A tryptophan in a long loop marks this site on aminoacyl carrier protein 2 from Candidatus Venteria ishoeyi. The binder is a nanobody, numbered sequentially along its chain, as is the target. All structures and binding effects here are computed, and none is measured.

Target sequence: MSFNQTEIQTQVNQILASFIQKATGWEGELDPETSLINGGLIDSLSLVNVVVALQQNFSIEIGIPEITLENFDTLNAIYQMIENKLGVGCAVCEFSFF

Starting nanobody: QVQLQESGGGLVQAGGSLRLSCAASGSIFSINSMGWYRQAPGKQRELVAAIFSDGKTLYANSVKGRFTISRDNAANTVYLQMNSLKPEDTAVYYCNVVIRYTIFQSEDYWGQGTQVTVSS

Predicted structure:
Amino acid sequence: MSFNQTEIQTQVNQILASFIQKATGWEGELDPETSLINGGLIDSLSLVNVVVALQQNFSIEIGIPEITLENFDTLNAIYQMIENKLGVGCAVCEFSFF
Amino acid sequence: QVQLQESGGGLVQAGGSLRLSCAASGSIFSINSMGWYRQAPGKQRELVAAIFSDGKTLYANSVKGRFTISRDNAANTVYLQMNSLKPEDTAVYYCNVVIRYTIFQSEDYWGQGTQVTVSS
Repeated sequence: MSFNQTEIQTQVNQILASFIQKATGWEGELDPETSLINGGLIDSLSLVNVVVALQQNFSIEIGIPEITLENFDTLNAIYQMIENKLGVGCAVCEFSFF
Repeated sequence: QVQLQESGGGLVQAGGSLRLSCAASGSIFSINSMGWYRQAPGKQRELVAAIFSDGKTLYANSVKGRFTISRDNAANTVYLQMNSLKPEDTAVYYCNVVIRYTIFQSEDYWGQGTQVTVSS
């Protein structure tokens, strides 16, 4: 089953909100630019479990070099990393079109 | 080694205001976030508000519009201005400071907690 951007973002939000609620008790809306890792909303153990959940949900592999603040500190960063791995919204694909 | 000194709790009537403060001292290189959690008896501890090193803030929905978090970077001090207090805000409030070294390694520091009691 393929994913569109809306499905990716909705499912990423659901996964992250579950882990944040368990870690902090916070149940508010997640602004896509909210700092998840630097701010301590996701601790180091939870981050490992988040990576596993994303891999299982989207049937993708996330290597250790990809586990960076650039890729994981915000929802927007996670969306972009997942979209790139699934080939959704690929700017390079559009650039290559002549 | 980071020490946290909290102050400002107490008893207040509904509709009243309190201001909490928390000063961080010790071996502080960089603080990624400062914030406040609260825990009422029989409930899970919950994040109330946080302020990050870039100045962005986060609030629990139950306190938005009533509470304001701010930070004095020179004093490494965080404040929580609590207005329009409700009995539901009654809890022990804990200061939290996060120092992150790597994506996999951080240290959390916690205050001893200060009681806020809001009477009807």

At the start, the nanobody's framework and CDR2 sit against the target's Thr24 and Trp26. CDR1 meets the target's Gly39, and CDR3 reaches from its Ile37 across to Ser44 and Ile67. Each candidate is made from the parent, the best design so far, and compared with it.

Changing Lys56 to Arg in CDR2 gives a predicted gain. The lysine only brushes the target's Glu33, whereas the arginine rests against it and forms a salt bridge with Asp31. Its broad, positively charged tip probably suits this acidic patch. The binder's Phe52 also shifts from the target's Ser35 onto Thr34 and Leu41. This candidate becomes the parent.

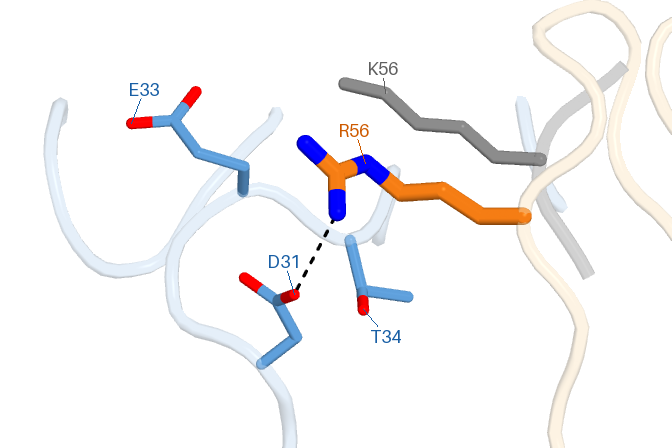
Lys56 to Arg beside the target's Asp31, Glu33 and Thr34, with the old side chain gray, the new one orange and target residues blue. The close-ups each come from a single predicted structure, whose polar contacts are dashed; the text follows the consensus of the predictions, so the two can differ.

Arg56 to Gly, together with Arg100 to Gln in CDR3, is expected to hurt badly. In the parent, Arg56 pairs with the target's Asp31, and Arg100 hydrogen-bonds to the backbone of its Ile37 and Ile42. The candidate has no reliable docked structure, and the blame cannot be divided between the changes.

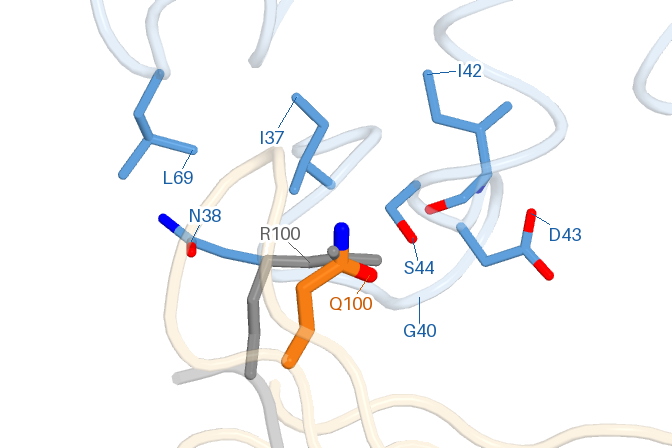
Arg100 to Gln near the target's Ile37, Asn38 and Ile42.

With Arg100 to Leu and Ser106 to Asn, both in CDR3, predicted affinity falls steeply. Leucine cannot make the arginine's side-chain hydrogen bonds, while Ser106 has only a faint contact with the target's Ser44 to lose. The binding position is again uncertain, so the cause stays open.

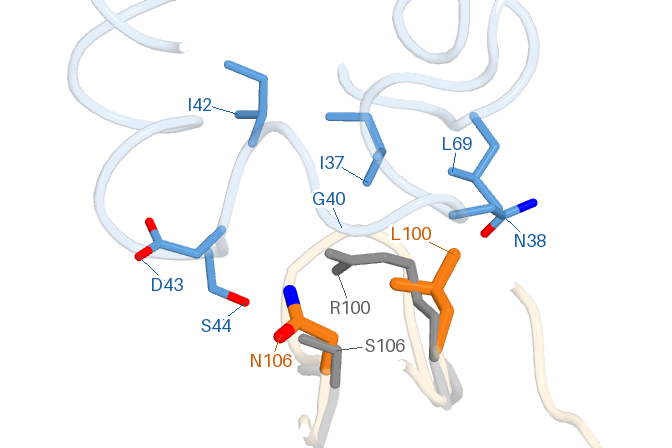
Arg100 to Leu and Ser106 to Asn, laid onto the parent's pose near the target's Ile37, Asn38 and Ser44.

Val98 to Ser with Phe104 to Asn brings a large predicted loss. In the parent's CDR3, Val98 lies on the target's Gly40, and Phe104 covers its Leu47 and Ile67. Small polar side chains plausibly fill these nonpolar contacts poorly, though no dependable pose emerges to show it.

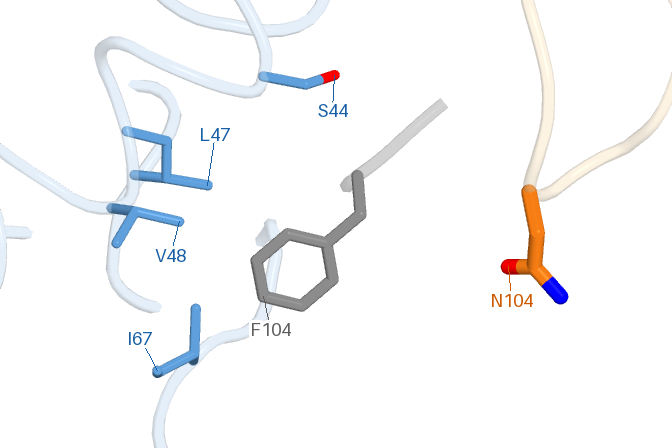
Phe104 to Asn, laid onto the parent's pose near the target's Ser44, Leu47 and Ile67.

Ser106 to Gln with Asp108 to Arg, again in CDR3, is expected to help. Gln106 lightly skims a wider stretch than the serine, including the target's Ile37, Gly40 and Asp43. Asp108 has no lasting contact, but Arg108 hydrogen-bonds to the backbone of Gly40, a natural partner since glycine leaves its backbone accessible. Both changes pass into the new parent.

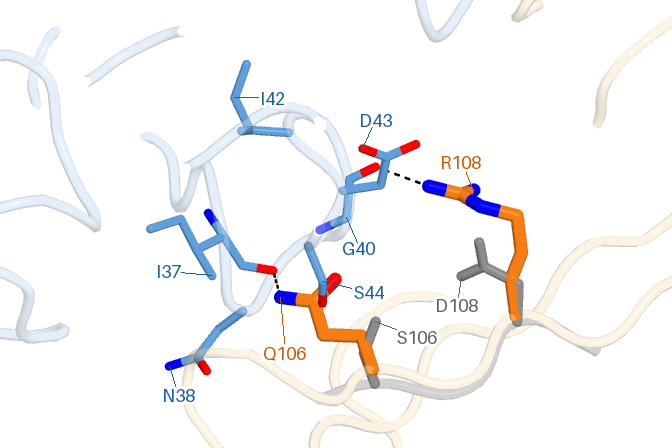
Ser106 to Gln and Asp108 to Arg along the target's loop from Ile37 to Ser44.

Arg56 to Met leaves predicted affinity about level. The salt bridge disappears, but methionine lies along the target's Asp31, Glu33 and Thr34, and the framework picks up contacts with its Lys22 and Gly25. Close contact from a long, flexible side chain can apparently stand in for the charge pair. The parent keeps arginine.

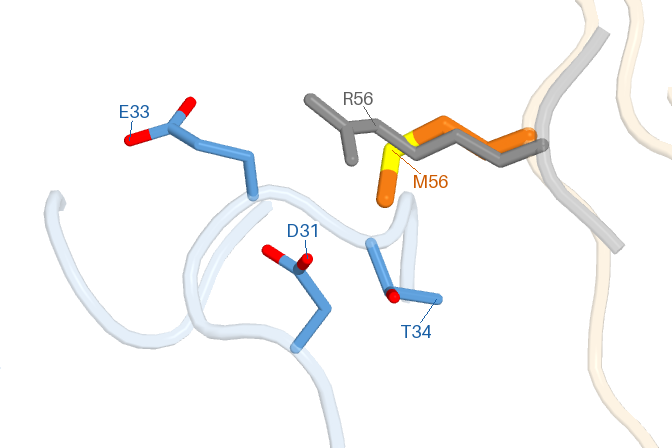
Arg56 to Met beside the target's Asp31, Glu33 and Thr34.

Gln105 to Lys in CDR3 makes little predicted difference. Either residue just grazes the target's Ser44, so the new charge seems to find no partner. Gln105 stays.

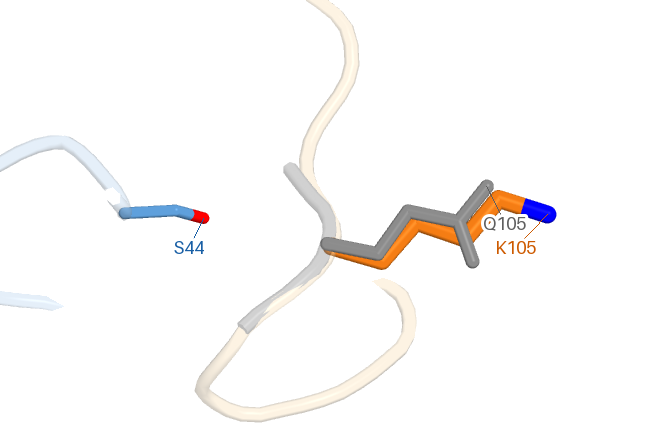
Gln105 to Lys near the target's Ser44.

For Tyr59 to Leu in CDR2, the prediction is essentially unchanged. The tyrosine's backbone hydrogen bond to the target's Trp26 fades to a light touch, and the binder's Phe52 leaves the target's Leu41. These contacts do not explain why there is no cost. The change is not kept.

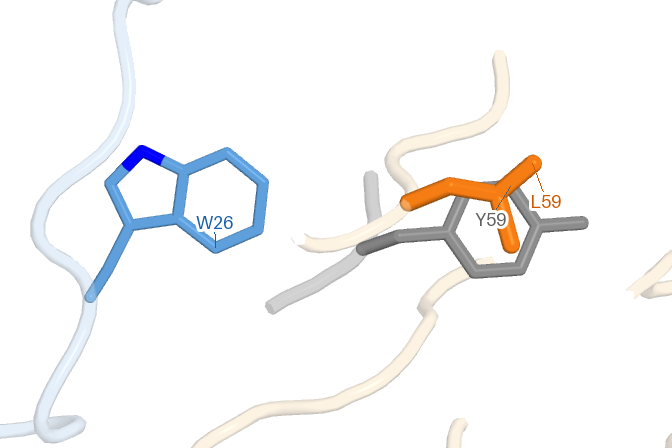
Tyr59 to Leu near the target's Trp26.

Predicted affinity falls with Arg108 to Asn. The shorter side chain loses the hydrogen bond to the target's Gly40 and finds no stable substitute, and the binder's Leu47 loses its packing against the target's Thr24. Made alone, this change suggests that arginine's reach contributes to the earlier paired gain.

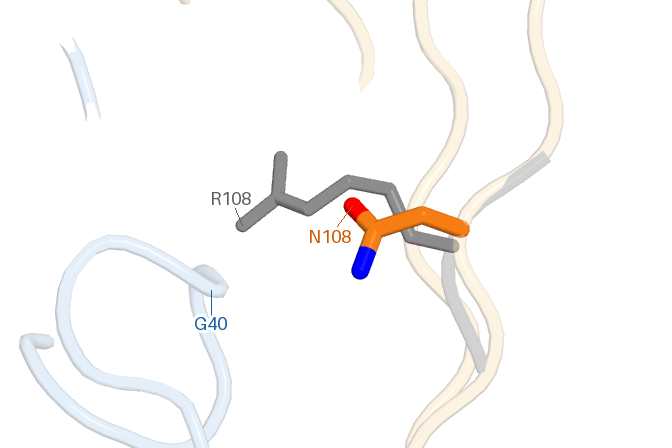
Arg108 to Asn near the target's Gly40.

Gln106 to Met comes out neutral in the prediction. Methionine settles against the target's Gly40 and Asp43, replacing glutamine's diffuse, light contacts. The position appears to accept a polar or nonpolar side chain of this length, and the parent stands.

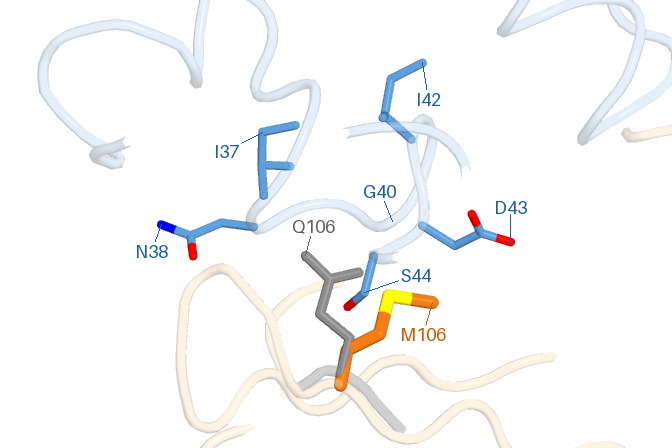
Gln106 to Met among the target's Ile37, Gly40, Asp43 and Ser44.

Asn32 to Ser in CDR1, paired with Leu58 to Phe in CDR2, produces a large predicted loss. Serine keeps little of the asparagine's contact with the target's Asn38. Phe58 extends beyond Trp26 to the target's Thr34 and Leu41, but the binder's Leu47 comes off Trp26, its Phe52 leaves Leu41, and the Arg56 salt bridge breaks. The larger ring may crowd its neighbours, although the serine could share the blame.

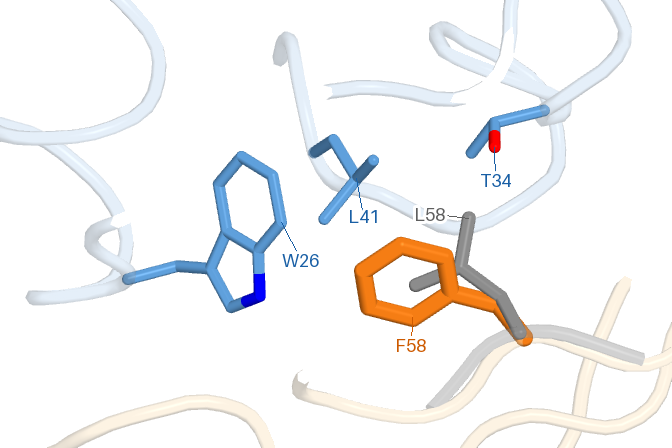
Leu58 to Phe by the target's Trp26, Thr34 and Leu41, with the parent laid onto the new pose.

Arg108 to Pro is expected to hurt severely. The bond to the target's Gly40 is lost, and so is the one between the binder's Tyr59 and the target's Trp26. Proline also constrains the backbone, which may be why it fares worse than asparagine.

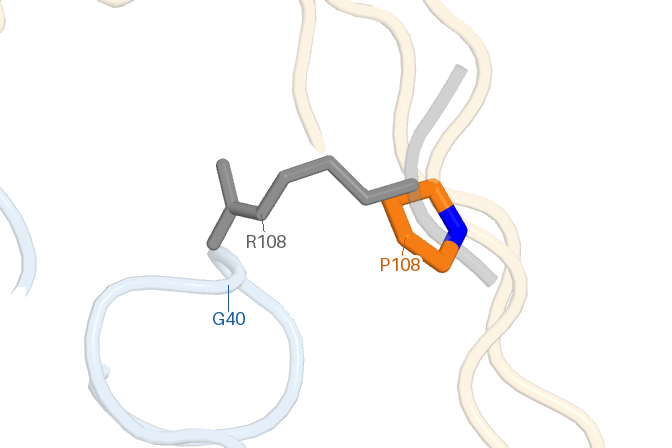
Arg108 to Pro near the target's Gly40.

When Ser33 goes to Asn in CDR1 and Arg56 to Asp, predicted affinity drops sharply. Asn33 preserves the serine's hydrogen bond and close fit at the target's Gly39. Asp56 makes no persistent contact and puts a negative charge near the target's Asp31 and Glu33. It is the likelier culprit, but neither change is tested alone.

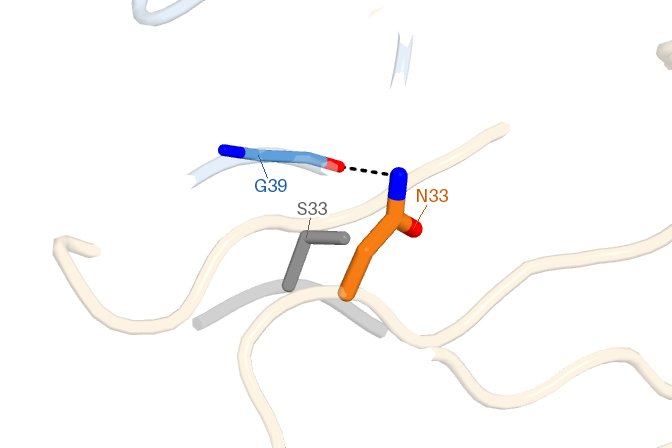
Ser33 to Asn against the target's Gly39.

Leu58 to Ile has no clear predicted effect. Isoleucine stays on the target's Trp26 and adds Leu41, while the binder's Asn61 gains a backbone hydrogen bond with the target's Glu27. A hydrophobic side chain of the same size seems to serve equally well, so leucine remains.

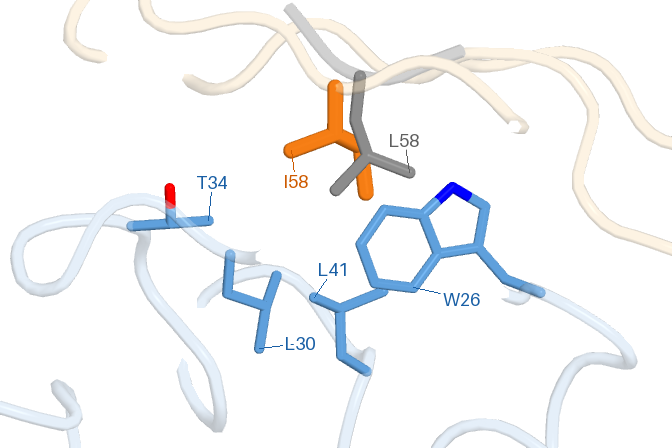
Leu58 to Ile among the target's Trp26, Leu30, Thr34 and Leu41.

Phe52 to Met in CDR2, with Phe104 to Gln, carries a heavy predicted loss. Phe52 spans the target's Thr34, Gly39 and Leu41, of which methionine keeps only Gly39. Gln104 retains the backbone hydrogen bond to the target's Ser44 but gives up its Leu47 and Ile67. Lost aromatic packing is a reasonable explanation, with each ring's share unknown.

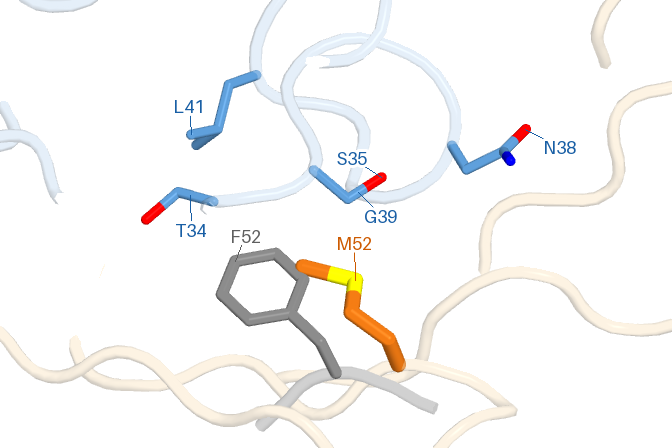
Phe52 to Met near the target's Thr34, Gly39 and Leu41.

Predicted affinity rises with Arg100 to Ser. In this parent the arginine leans on the target's Ile37 and Asn38 without its earlier hydrogen bonds. Serine keeps the Asn38 contact and hydrogen-bonds to it, so a small hydroxyl may now fit better than a bulky, unpaired charge. This candidate becomes the parent.

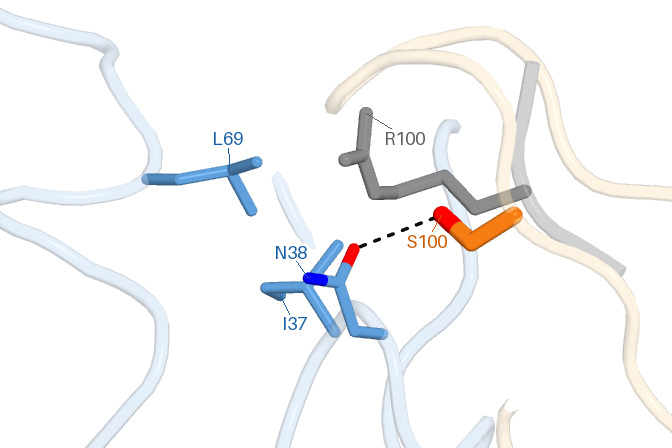
Arg100 to Ser beside the target's Ile37, Asn38 and Leu69.

Arg56 to Tyr results in a large predicted loss. Tyrosine touches the target's Asp31 and hydrogen-bonds to Thr34, but gives up the salt bridge and the Glu33 contact. Since methionine is tolerated in an earlier parent, lost charge is unlikely to be the whole reason, and the rigid ring may follow this surface less well. Arginine stays.

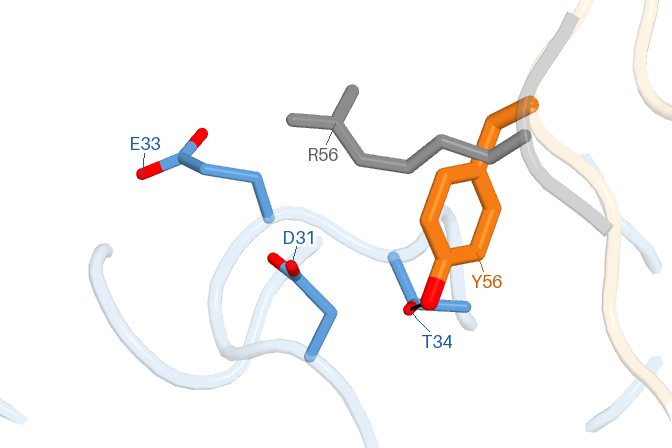
Arg56 to Tyr beside the target's Asp31, Glu33 and Thr34.

The best design carries Lys56 to Arg, Arg100 to Ser, Ser106 to Gln and Asp108 to Arg. It shows a large predicted gain over the start, with a confidently modelled interface in which Gln106 now hydrogen-bonds to the backbone of the target's Ile37.

Final nanobody: QVQLQESGGGLVQAGGSLRLSCAASGSIFSINSMGWYRQAPGKQRELVAAIFSDGRTLYANSVKGRFTISRDNAANTVYLQMNSLKPEDTAVYYCNVVISYTIFQQERYWGQGTQVTVSS

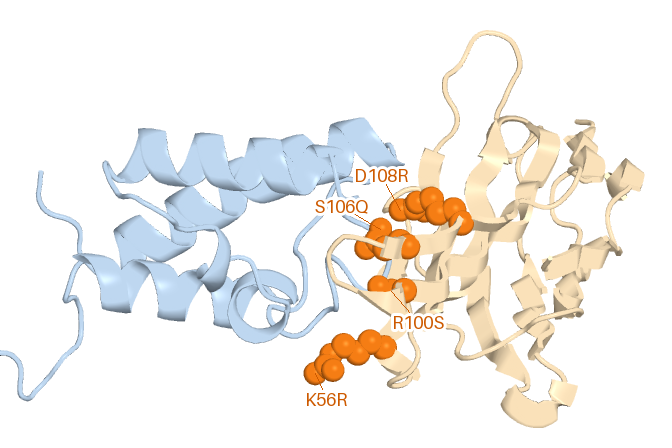
The final complex, with the target pale blue, the binder pale orange and the side chains that differ from the start as orange spheres.

The predictions favor a binder that combines hydrophobic cover with hydrogen bonds to this target's loops. The binder's Leu47 and a leucine or isoleucine at 58 lie against the target's Trp26, and Phe52 spans its Thr34, Gly39 and Leu41. Ile103, never varied, and Phe104 cover the nonpolar surface around the target's Ile67. Among the polar contacts, the binder's Ser33 meets the target's Gly39, serine at 100 suits its Asn38, and a long hydrogen-bond donor at 108, here arginine, reaches its Gly40. Position 56 does best with arginine or methionine lying along the target's Asp31 and Glu33, while positions 59, 105 and 106 tolerate the single changes tried.

The predictions argue against tyrosine at 56 and asparagine or proline at 108. With less certainty, because they come from paired changes, they also discourage glycine or aspartate at 56, glutamine or leucine at 100, a bulky ring at 58, and replacing the hydrophobic residues at 52, 98 and 104 with smaller or more polar ones.